The binder covered a helical face of its target, an acylphosphatase-like domain-containing protein from Hyphomicrobiales, along with a strand near the N-terminus and another beyond the helix. No experimental data stand behind the structures or binding outcomes here; all are predictions.

Target sequence: MHNHYSTDVEGGAPVRRRYAISGRLEVASYLEFVAERARWLDIRGWVSADGSAVTLVAAGPEALVGALEMACTLGPLEALVETIEAVDEAGPVGNGFEVRGGVSR

Starting nanobody, numbered sequentially: ELQLVESGGGLVQAGGSLTVSCAASGRISDIHYTGWSRQAPGKERELVAGIFGNDFTLYADSVKGRFTISRDNAKNTLYLQMNSLKPEDTAMYYCAAALGAGATSKRIVFQPYWGQGTQVTVSG

Predicted complex (target, then binder):
């Protein structure tokens, strides 16, 4: 709540972006970090892991999605993130932001 | 290799102003976004200001209206002008940048780089 962000670009077009994030990640804590930042920015989507590979889907105004990206790469885990692949997607996302289990059942 | 070196920190009275600088050298042409993060004693590091490409700037609400991020491309230097400083702004300030590997249809590689930090202490 106290760490809200503001950008100088308002009313940006909504985007949906998929990120594939890899590196030397402490996966459980990284997923929680991402979810916390997404909720600060009112970003809809989800984050999950399959082993050490993290997938983030973020939907919202373009500048706020970019702010989430910056927070997730320049935050406290800077030495552990090695690659990020980003692609724009079409289609709906659900409400809110969730951490998915990410482990095969 | 990208290298980032902060300078300009110091002791300043509450209500005062200070500019911190971050000189970049090495492989600087591929910086995708850059910013300033800070870590106060006992707190996690937080991003306080950023520049995303040529598209937008970002500020944490706690510093908006008081801090200004800017970039001088001729000097390869990132600045954070801090006005109306408060004791709660006391922190180690870190410059950071992410290098992009140019656009492809499928993959962009980002590597984050950090400076050593410069201490800002606000008293009074």
């Amino acid at each position: 709540m106290h760490n809200h962000y503001s950008t100088d670009v308002e009313g940006g077009a909504p985007v949906r972006r998929r990120y594939a994030i890899s590196g030397r990640l402490e996966v459980a804590s990284y997923l929680e970090f991402v979810a916390e930042r997404a909720r600060w920015l009112d970003i809809r989507g989800w984050v999950s892991a399959d082993g050490s590979a993290v997938t983030l889907v973020a939907a919202g105004p373009e500048a706020l999605v970019g702010a989430l990206e910056m927070a997730c790469t320049l935050g406290p885990l800077e030495a552990l993130v090695e690659t990020i692949e980003a692609v724009d997607e079409a289609g709906p996302v659900g409400n809110g932001f969730e951490v998915r289990g990410g482990v095969s059942r | 290799e990208l290298q980032l070196v902060e300078s300009g920190g110091g002791l300043v009275q509450a209500g005062g102003s200070l500019t911190v600088s971050c000189a970049a050298s090495g492989r600087i042409s591929d910086i995708h976004y850059t910013g300033w993060s800070r870590q106060a004693p006992g707190k996690e590091r937080e991003l306080v200001a950023g520049i995303f490409g040529n598209d937008f700037t970002l500020y944490a609400d706690s510093v908006k209206g008081r801090f200004t991020i800017s970039r001088d491309n001729a000097k390869n230097t990132l600045y954070l002008q801090m006005n109306s400083l408060k004791p709660e702004d006391t922190a180690m300030y870190y410059c950071a940048a992410a290098l992009g590997a140019g656009a492809t249809s499928k993959r962009i590689v980002f590597q984050p780089y950090w400076g050593q930090g410069t201490q800002v202490t606000v008293s009074g």

At the start, the binder's Y33, F52, F56 and L58 gathered around target M70 on the helix. CDR2 paired with the target backbone at S6 and D8, while CDR3 reached target I84 and E85. This design was the first lead.

## Candidate 1: V109K, F110A

In CDR3, V109 grazed target E82 to I84, and F110 rested on I84. This variant was a drop, predicted to bind worse than the start.

The pose shifted: A110 met target V81 and the E82 backbone, while K109 stayed peripheral. Losing the ring may have let the loop slip.

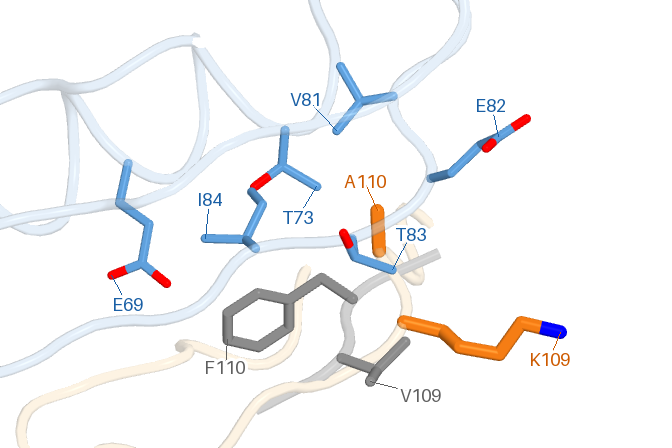
F110A and V109K near target V81, E82 and I84, with old side chains gray, new ones orange and target residues blue. Each close-up shows one of several predicted models, with close polar atoms joined by dashes; the text counts only contacts that most of the models share.

## Candidate 2: T34W, F56R, I108R

F56 in CDR2 covered target T7, V9, A63, G66 and M70; the binder's T34 and I108 made only glancing contact. The binder bearing these mutations was predicted to engage less tightly than the current lead.

R108 gained a salt bridge to target D88, but R56 kept only V9 and A63, and W34 found no steady partner. Lost aromatic packing may have outweighed the new charge pair.

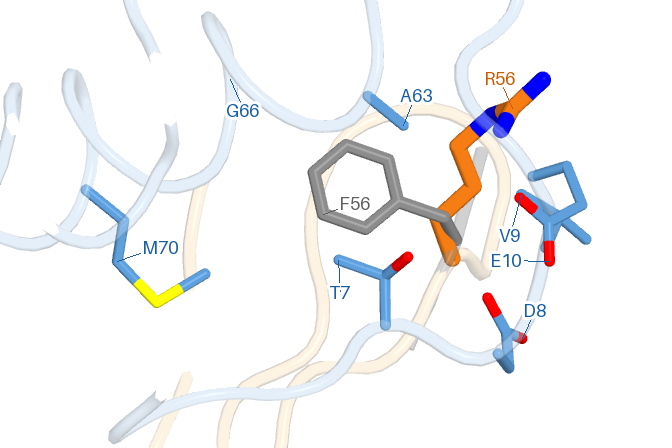
F56R beside target T7, V9, A63, G66 and M70.

## Candidate 3: Y33F, Y59K, V109A

Y33 in CDR1 lay against target E69, M70, T73 and L74, hydrogen-bonding to T73. Y59 paired with the target's S6 backbone, and V109 skimmed the far strand. The predicted binding outlook was positive, making this the current lead.

F33 kept target M70, T73 and L74, K59 preserved the backbone bond, and A109 stayed marginal. Binder H32 gained a hydrogen bond to target E69. This largely nonpolar patch may prefer a ring without a hydroxyl, though the mutations were not separated.

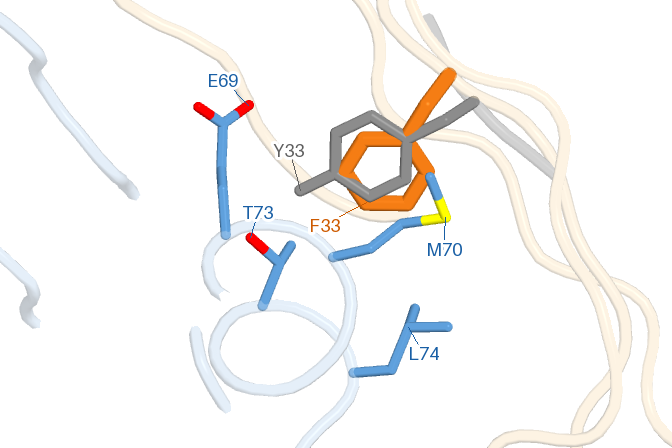
Y33F against target E69, M70, T73 and L74.

## Candidate 4: L99R, R107S, I108Y

In CDR3, L99 had no steady partner, R107 formed a salt bridge with target E85, and I108 paired with the target's A86 backbone. With these mutations, affinity was expected to increase, and all three were carried forward.

S107 met target V87, while R99 stayed free. Y108 kept the backbone bond, leaned on target A86 and hydrogen-bonded to E69, perhaps helping by spanning strand and helix.

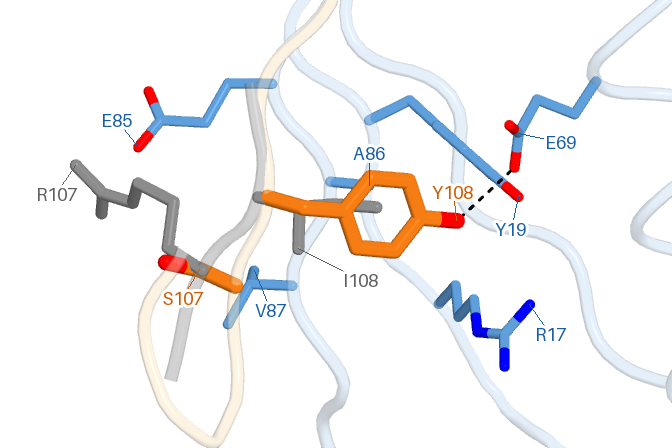
I108Y and R107S near target E69, E85, A86 and V87.

## Candidate 5: G100R, K106S, P112L

In CDR3, P112 sat against target T73, V81 and E82, K106 brushed the strand, and G100 had no lasting contact. The variant was dropped, with worse predicted binding.

S106 gained a backbone bond to target D88, and R100 stayed unengaged. L112 touched target T73 and L74, but binder Q111 lost target T83. Proline's rigidity may have kept this stretch aligned.

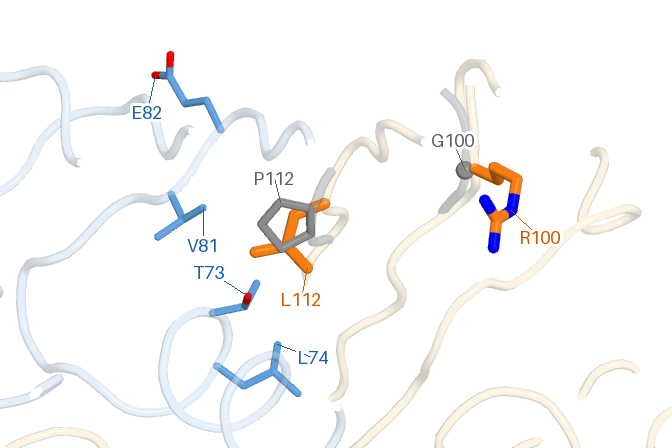
P112L and G100R with target T73, L74, V81 and E82.

## Candidate 6: F56L, S107D

F56 contacted target T7, V9, A63 and G66, while S107 touched target V87. The resulting binder was modelled as holding less tightly than the current lead.

L56 reached only target V9 and A63, and D107 stayed on V87. Leucine may have covered too little, or aspartate may have suited the acidic strand poorly.

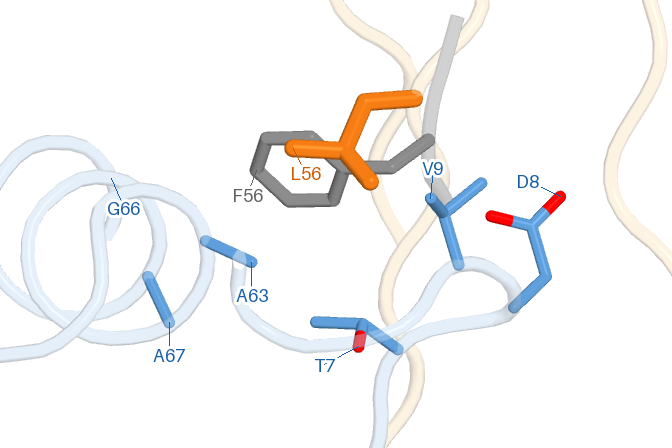
F56L beside target T7, V9, A63 and G66.

## Candidate 7: F52D, F110A, Q111T

F52 in CDR2 lay over target G66, E69 and M70. F110 touched target E69, T73 and I84, and Q111 hydrogen-bonded to target T83. The computed binding outlook was strongly negative.

D52 retained only target M70, while A110 and T111 scarcely reached the strand. Removing both rings probably loosened the grip on helix and strand together.

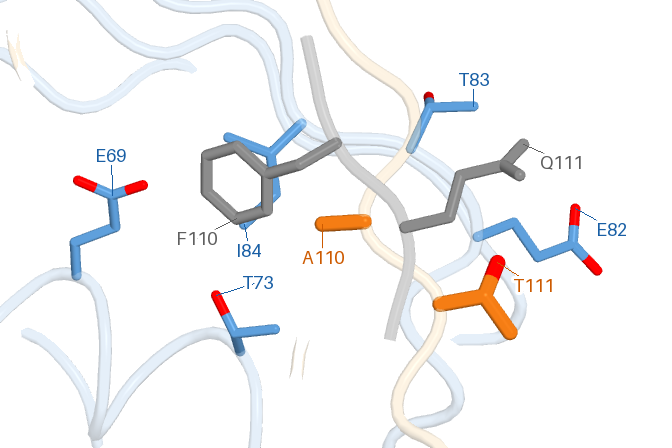
F110A and Q111T near target E69, T73, T83 and I84.

## Candidate 8: F56Y, F110W

F56 rested on target T7, V9, A63 and G66, and F110 lay between target E69, T73 and I84. Given these mutations, affinity was predicted to rise, and this became the current lead.

W110 extended to target Y19 and A86, kept the I84 backbone bond and hydrogen-bonded to T73. Y56 touched target V9 and E62. Tryptophan's broad ring and NH donor plausibly suit this partly polar site, although Y56 may share the credit.

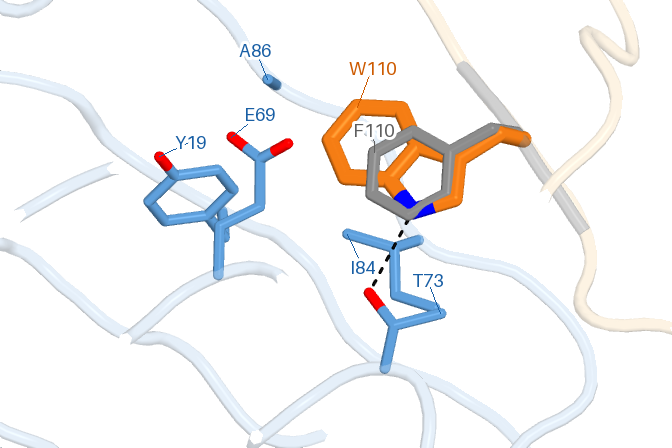
F110W among target Y19, E69, T73, I84 and A86.

## Candidate 9: L58Y, K59T, W110K

In CDR2, L58 nestled against target Y5, A67 and M70, and K59 paired with target S6. W110 bridged helix and strand. This variant was a drop, predicted to bind far worse.

No reliable pose emerged, so contacts cannot explain the result. Lysine may simply be a poor substitute for a packed aromatic ring.

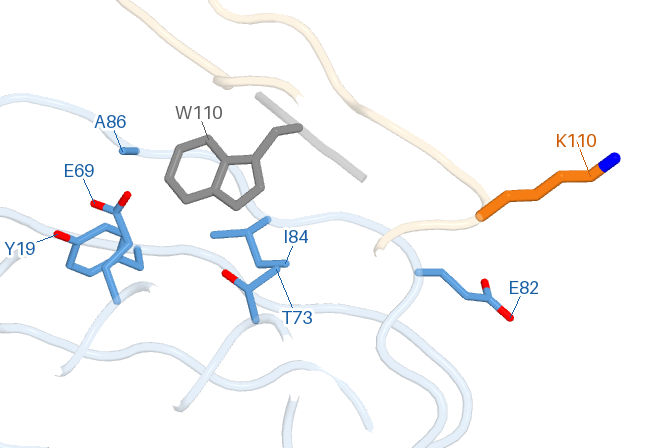
W110K near target Y19, T73 and I84, with the variant laid onto the earlier design's pose.

## Candidate 10: F33L, L58H, S107H

F33 covered target M70, T73 and L74, L58 touched target Y5, A67 and M70, and S107 now hydrogen-bonded to target E85. The binder bearing these mutations was predicted to engage far less tightly than the current lead.

L33 kept only target M70, H58 met T7 and A67, and H107 moved to V87. Thinner hydrophobic coverage of the helix was a likely cause.

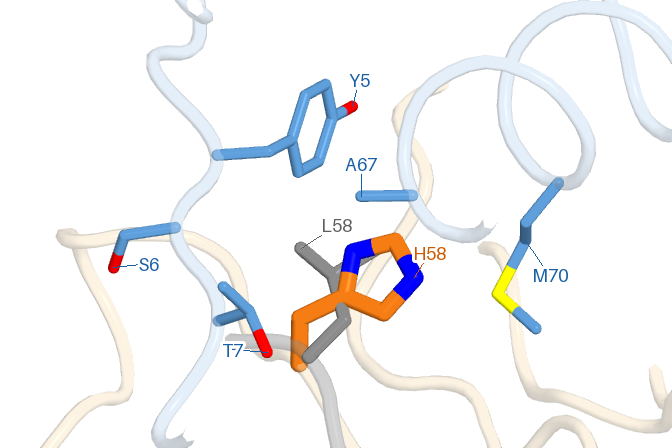
L58H beside target Y5, T7, A67 and M70.

## Candidate 11: F33N, Y56F

F33 sat on the target's M70, T73 and L74, and Y56 on its V9 and E62. The predicted outlook for binding was sharply negative.

N33 traded that packing for a hydrogen bond to target E69, while F56 touched V9 and A63. Since earlier leads carried F56, the small, polar asparagine was the likelier problem.

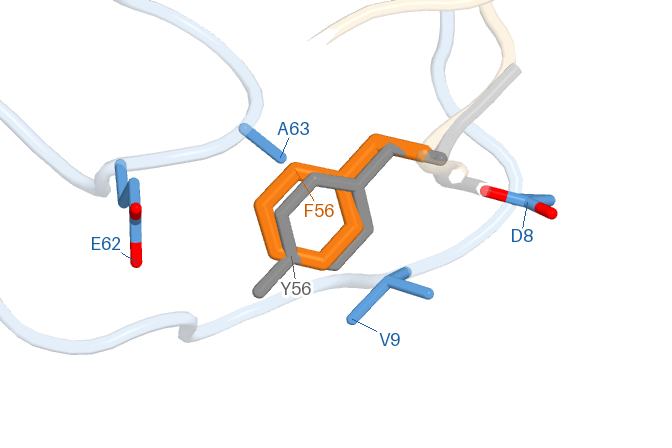
Y56F near target V9, E62 and A63.

## Candidate 12: H32K, G53R, W110A

H32 in CDR1 hydrogen-bonded to target E69, G53 in CDR2 had no steady contact, and W110 filled the site beside target I84. With these mutations, affinity was expected to fall steeply.

K32 made a salt bridge to target E69, R53 found no partner, and A110 merely grazed target E82. The charge pair apparently could not replace tryptophan's packing.

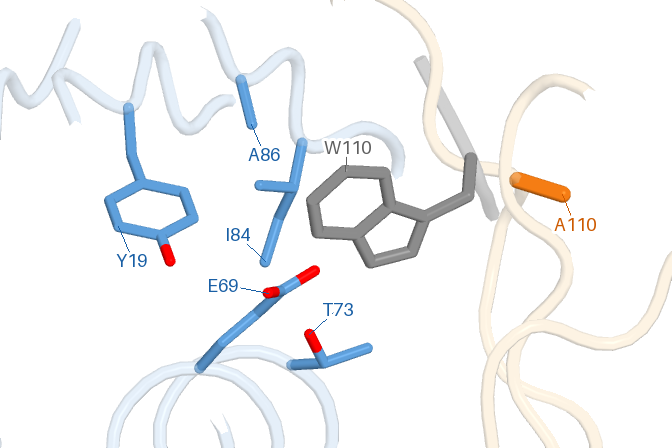
W110A among target Y19, E69, T73, I84 and A86.

## Candidate 13: F33L, G50V, S107Y

F33 pressed on the target helix, G50 in CDR2 brushed target M70, and S107 bonded to target E85. The variant was discarded, with much worse predicted binding.

Neither L33 nor V50 held a steady contact, and Y107 touched target E85 without the hydrogen bond. Leucine may fit the helix poorly, and valine may have crowded its neighbours.

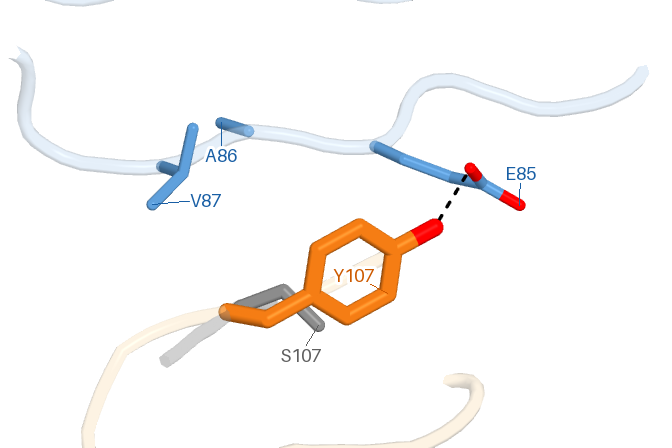
S107Y beside target E85, A86 and V87.

## Candidate 14: H32Y, F33Y, W110Y

H32 bonded to target E69, F33 covered target M70, T73 and L74, and W110 reached from the helix to target Y19, I84 and A86. This binder was modelled as engaging far less tightly than the current lead.

Y32 lost contact, Y33 moved onto target G66 and M70, and Y110 touched target I84 and hydrogen-bonded to E69. Ring shape and polarity seemed to matter, beyond simply being aromatic.

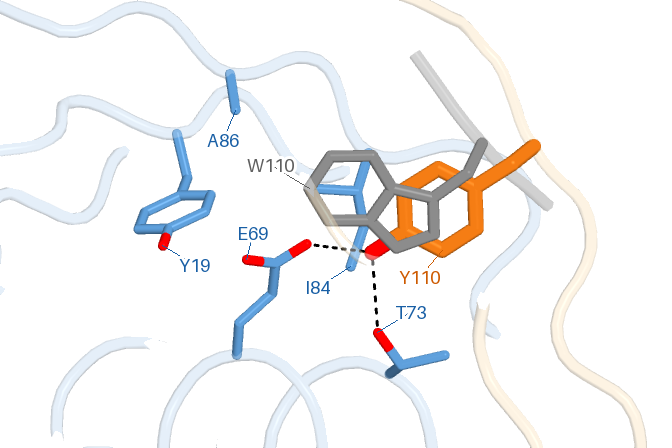
W110Y near target Y19, E69, T73 and I84.

## Candidate 15: F33T, K59Y, A109I

F33 lay across the target helix, K59 paired with target S6, and A109 touched target E85. The computed binding outlook was heavily negative.

Y59 and I109 preserved their predecessors' contacts, but T33 kept only target M70. Threonine was probably too short to cover T73 and L74 as well.

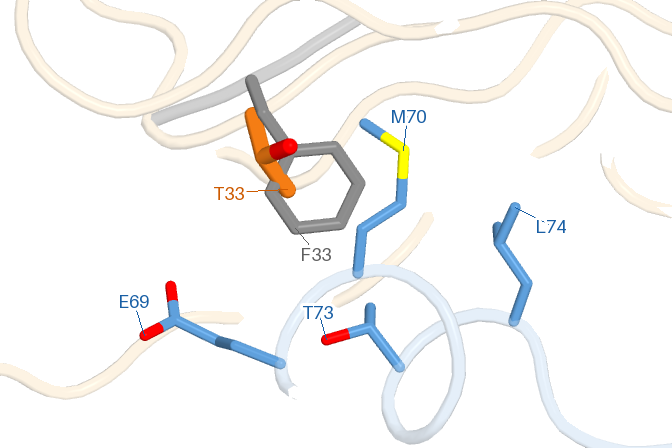
F33T against target M70, T73 and L74.

## Candidate 16: F33N, A109V

F33 contacted target M70, T73 and L74, and A109 rested on target E85. Following these mutations, affinity was predicted to decrease greatly.

V109 stayed on target E85, while N33 again offered only a hydrogen bond to target E69. That echo of candidate 11 suggested the missing ring was responsible.

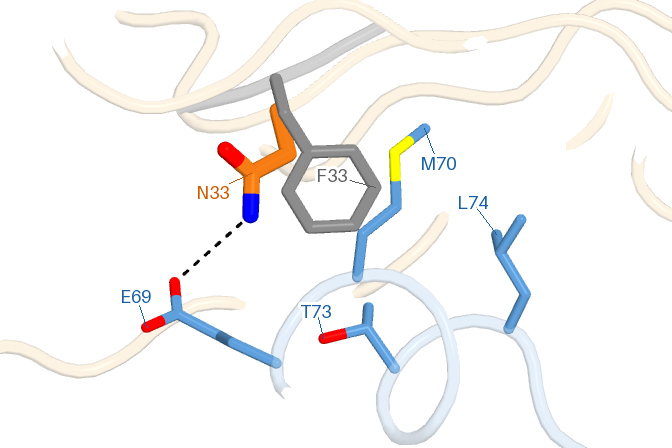
F33N beside target E69, M70, T73 and L74.

## Candidate 17: F33I, F52D, W110A

F33 and F52 flanked target M70, while W110 linked target T73 to the strand at I84. The variant was a drop, predicted to bind far worse.

The pose shifted, with I33 on target E69, M70 and L74, and D52 on M70 alone. A110 touched target I84 and paired with the E82 backbone. Without these rings, the binder probably lacked the anchors that set its position.

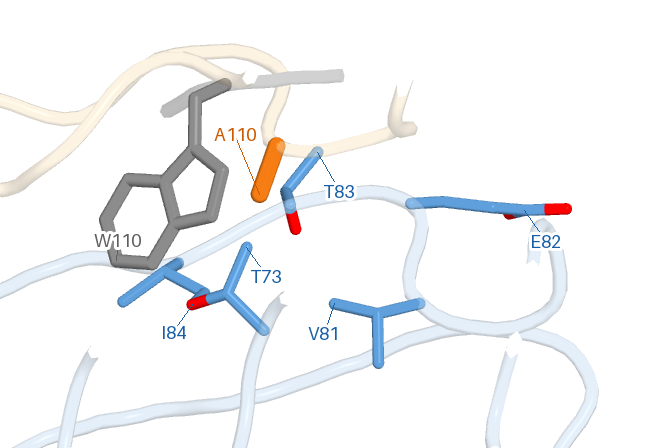
W110A near target T73, E82 and I84, with the old binder laid onto the new pose.

## What the predictions favored

Candidate 8 was the best design, predicted to bind far better than the start, with a confidently modelled interface. It carried Y33F, F56Y, Y59K, L99R, R107S, I108Y, V109A and F110W.

Final sequence: ELQLVESGGGLVQAGGSLTVSCAASGRISDIHFTGWSRQAPGKERELVAGIFGNDYTLKADSVKGRFTISRDNAKNTLYLQMNSLKPEDTAMYYCAAARGAGATSKSYAWQPYWGQGTQVTVSG

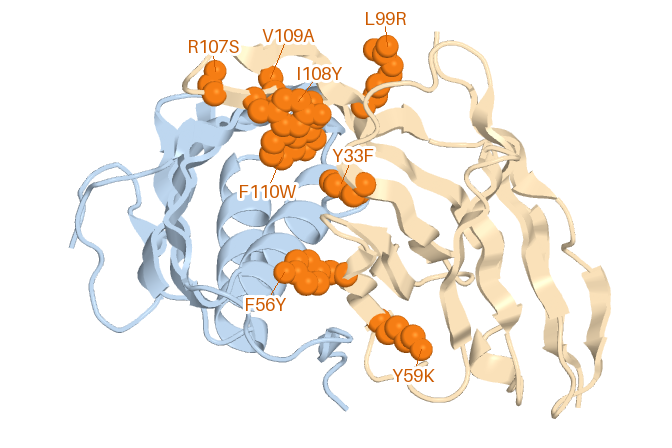
The final complex, with the target pale blue, the binder pale orange and side chains that differ from the start as orange spheres.

Mutations always came in groups, so individual preferences remain inferences. The predictions favored a hydrophobic cover over target M70: phenylalanine at binder positions 33 and 52, and leucine at 58. They also favored an aromatic ring at binder position 56, beside target V9, and tryptophan at 110, between the target's helix and strand.

Backbone hydrogen bonds secured both flanks. Binder T57, K59 and D61 paired with the target's N-terminal segment, and Y108 and W110 with target A86 and I84, supported by binder Q111 and P112.

The predictions disfavored smaller or more polar residues at binder positions 33 and 110, and charges in place of the interface rings. New salt bridges did not rescue candidates that gave up that aromatic packing.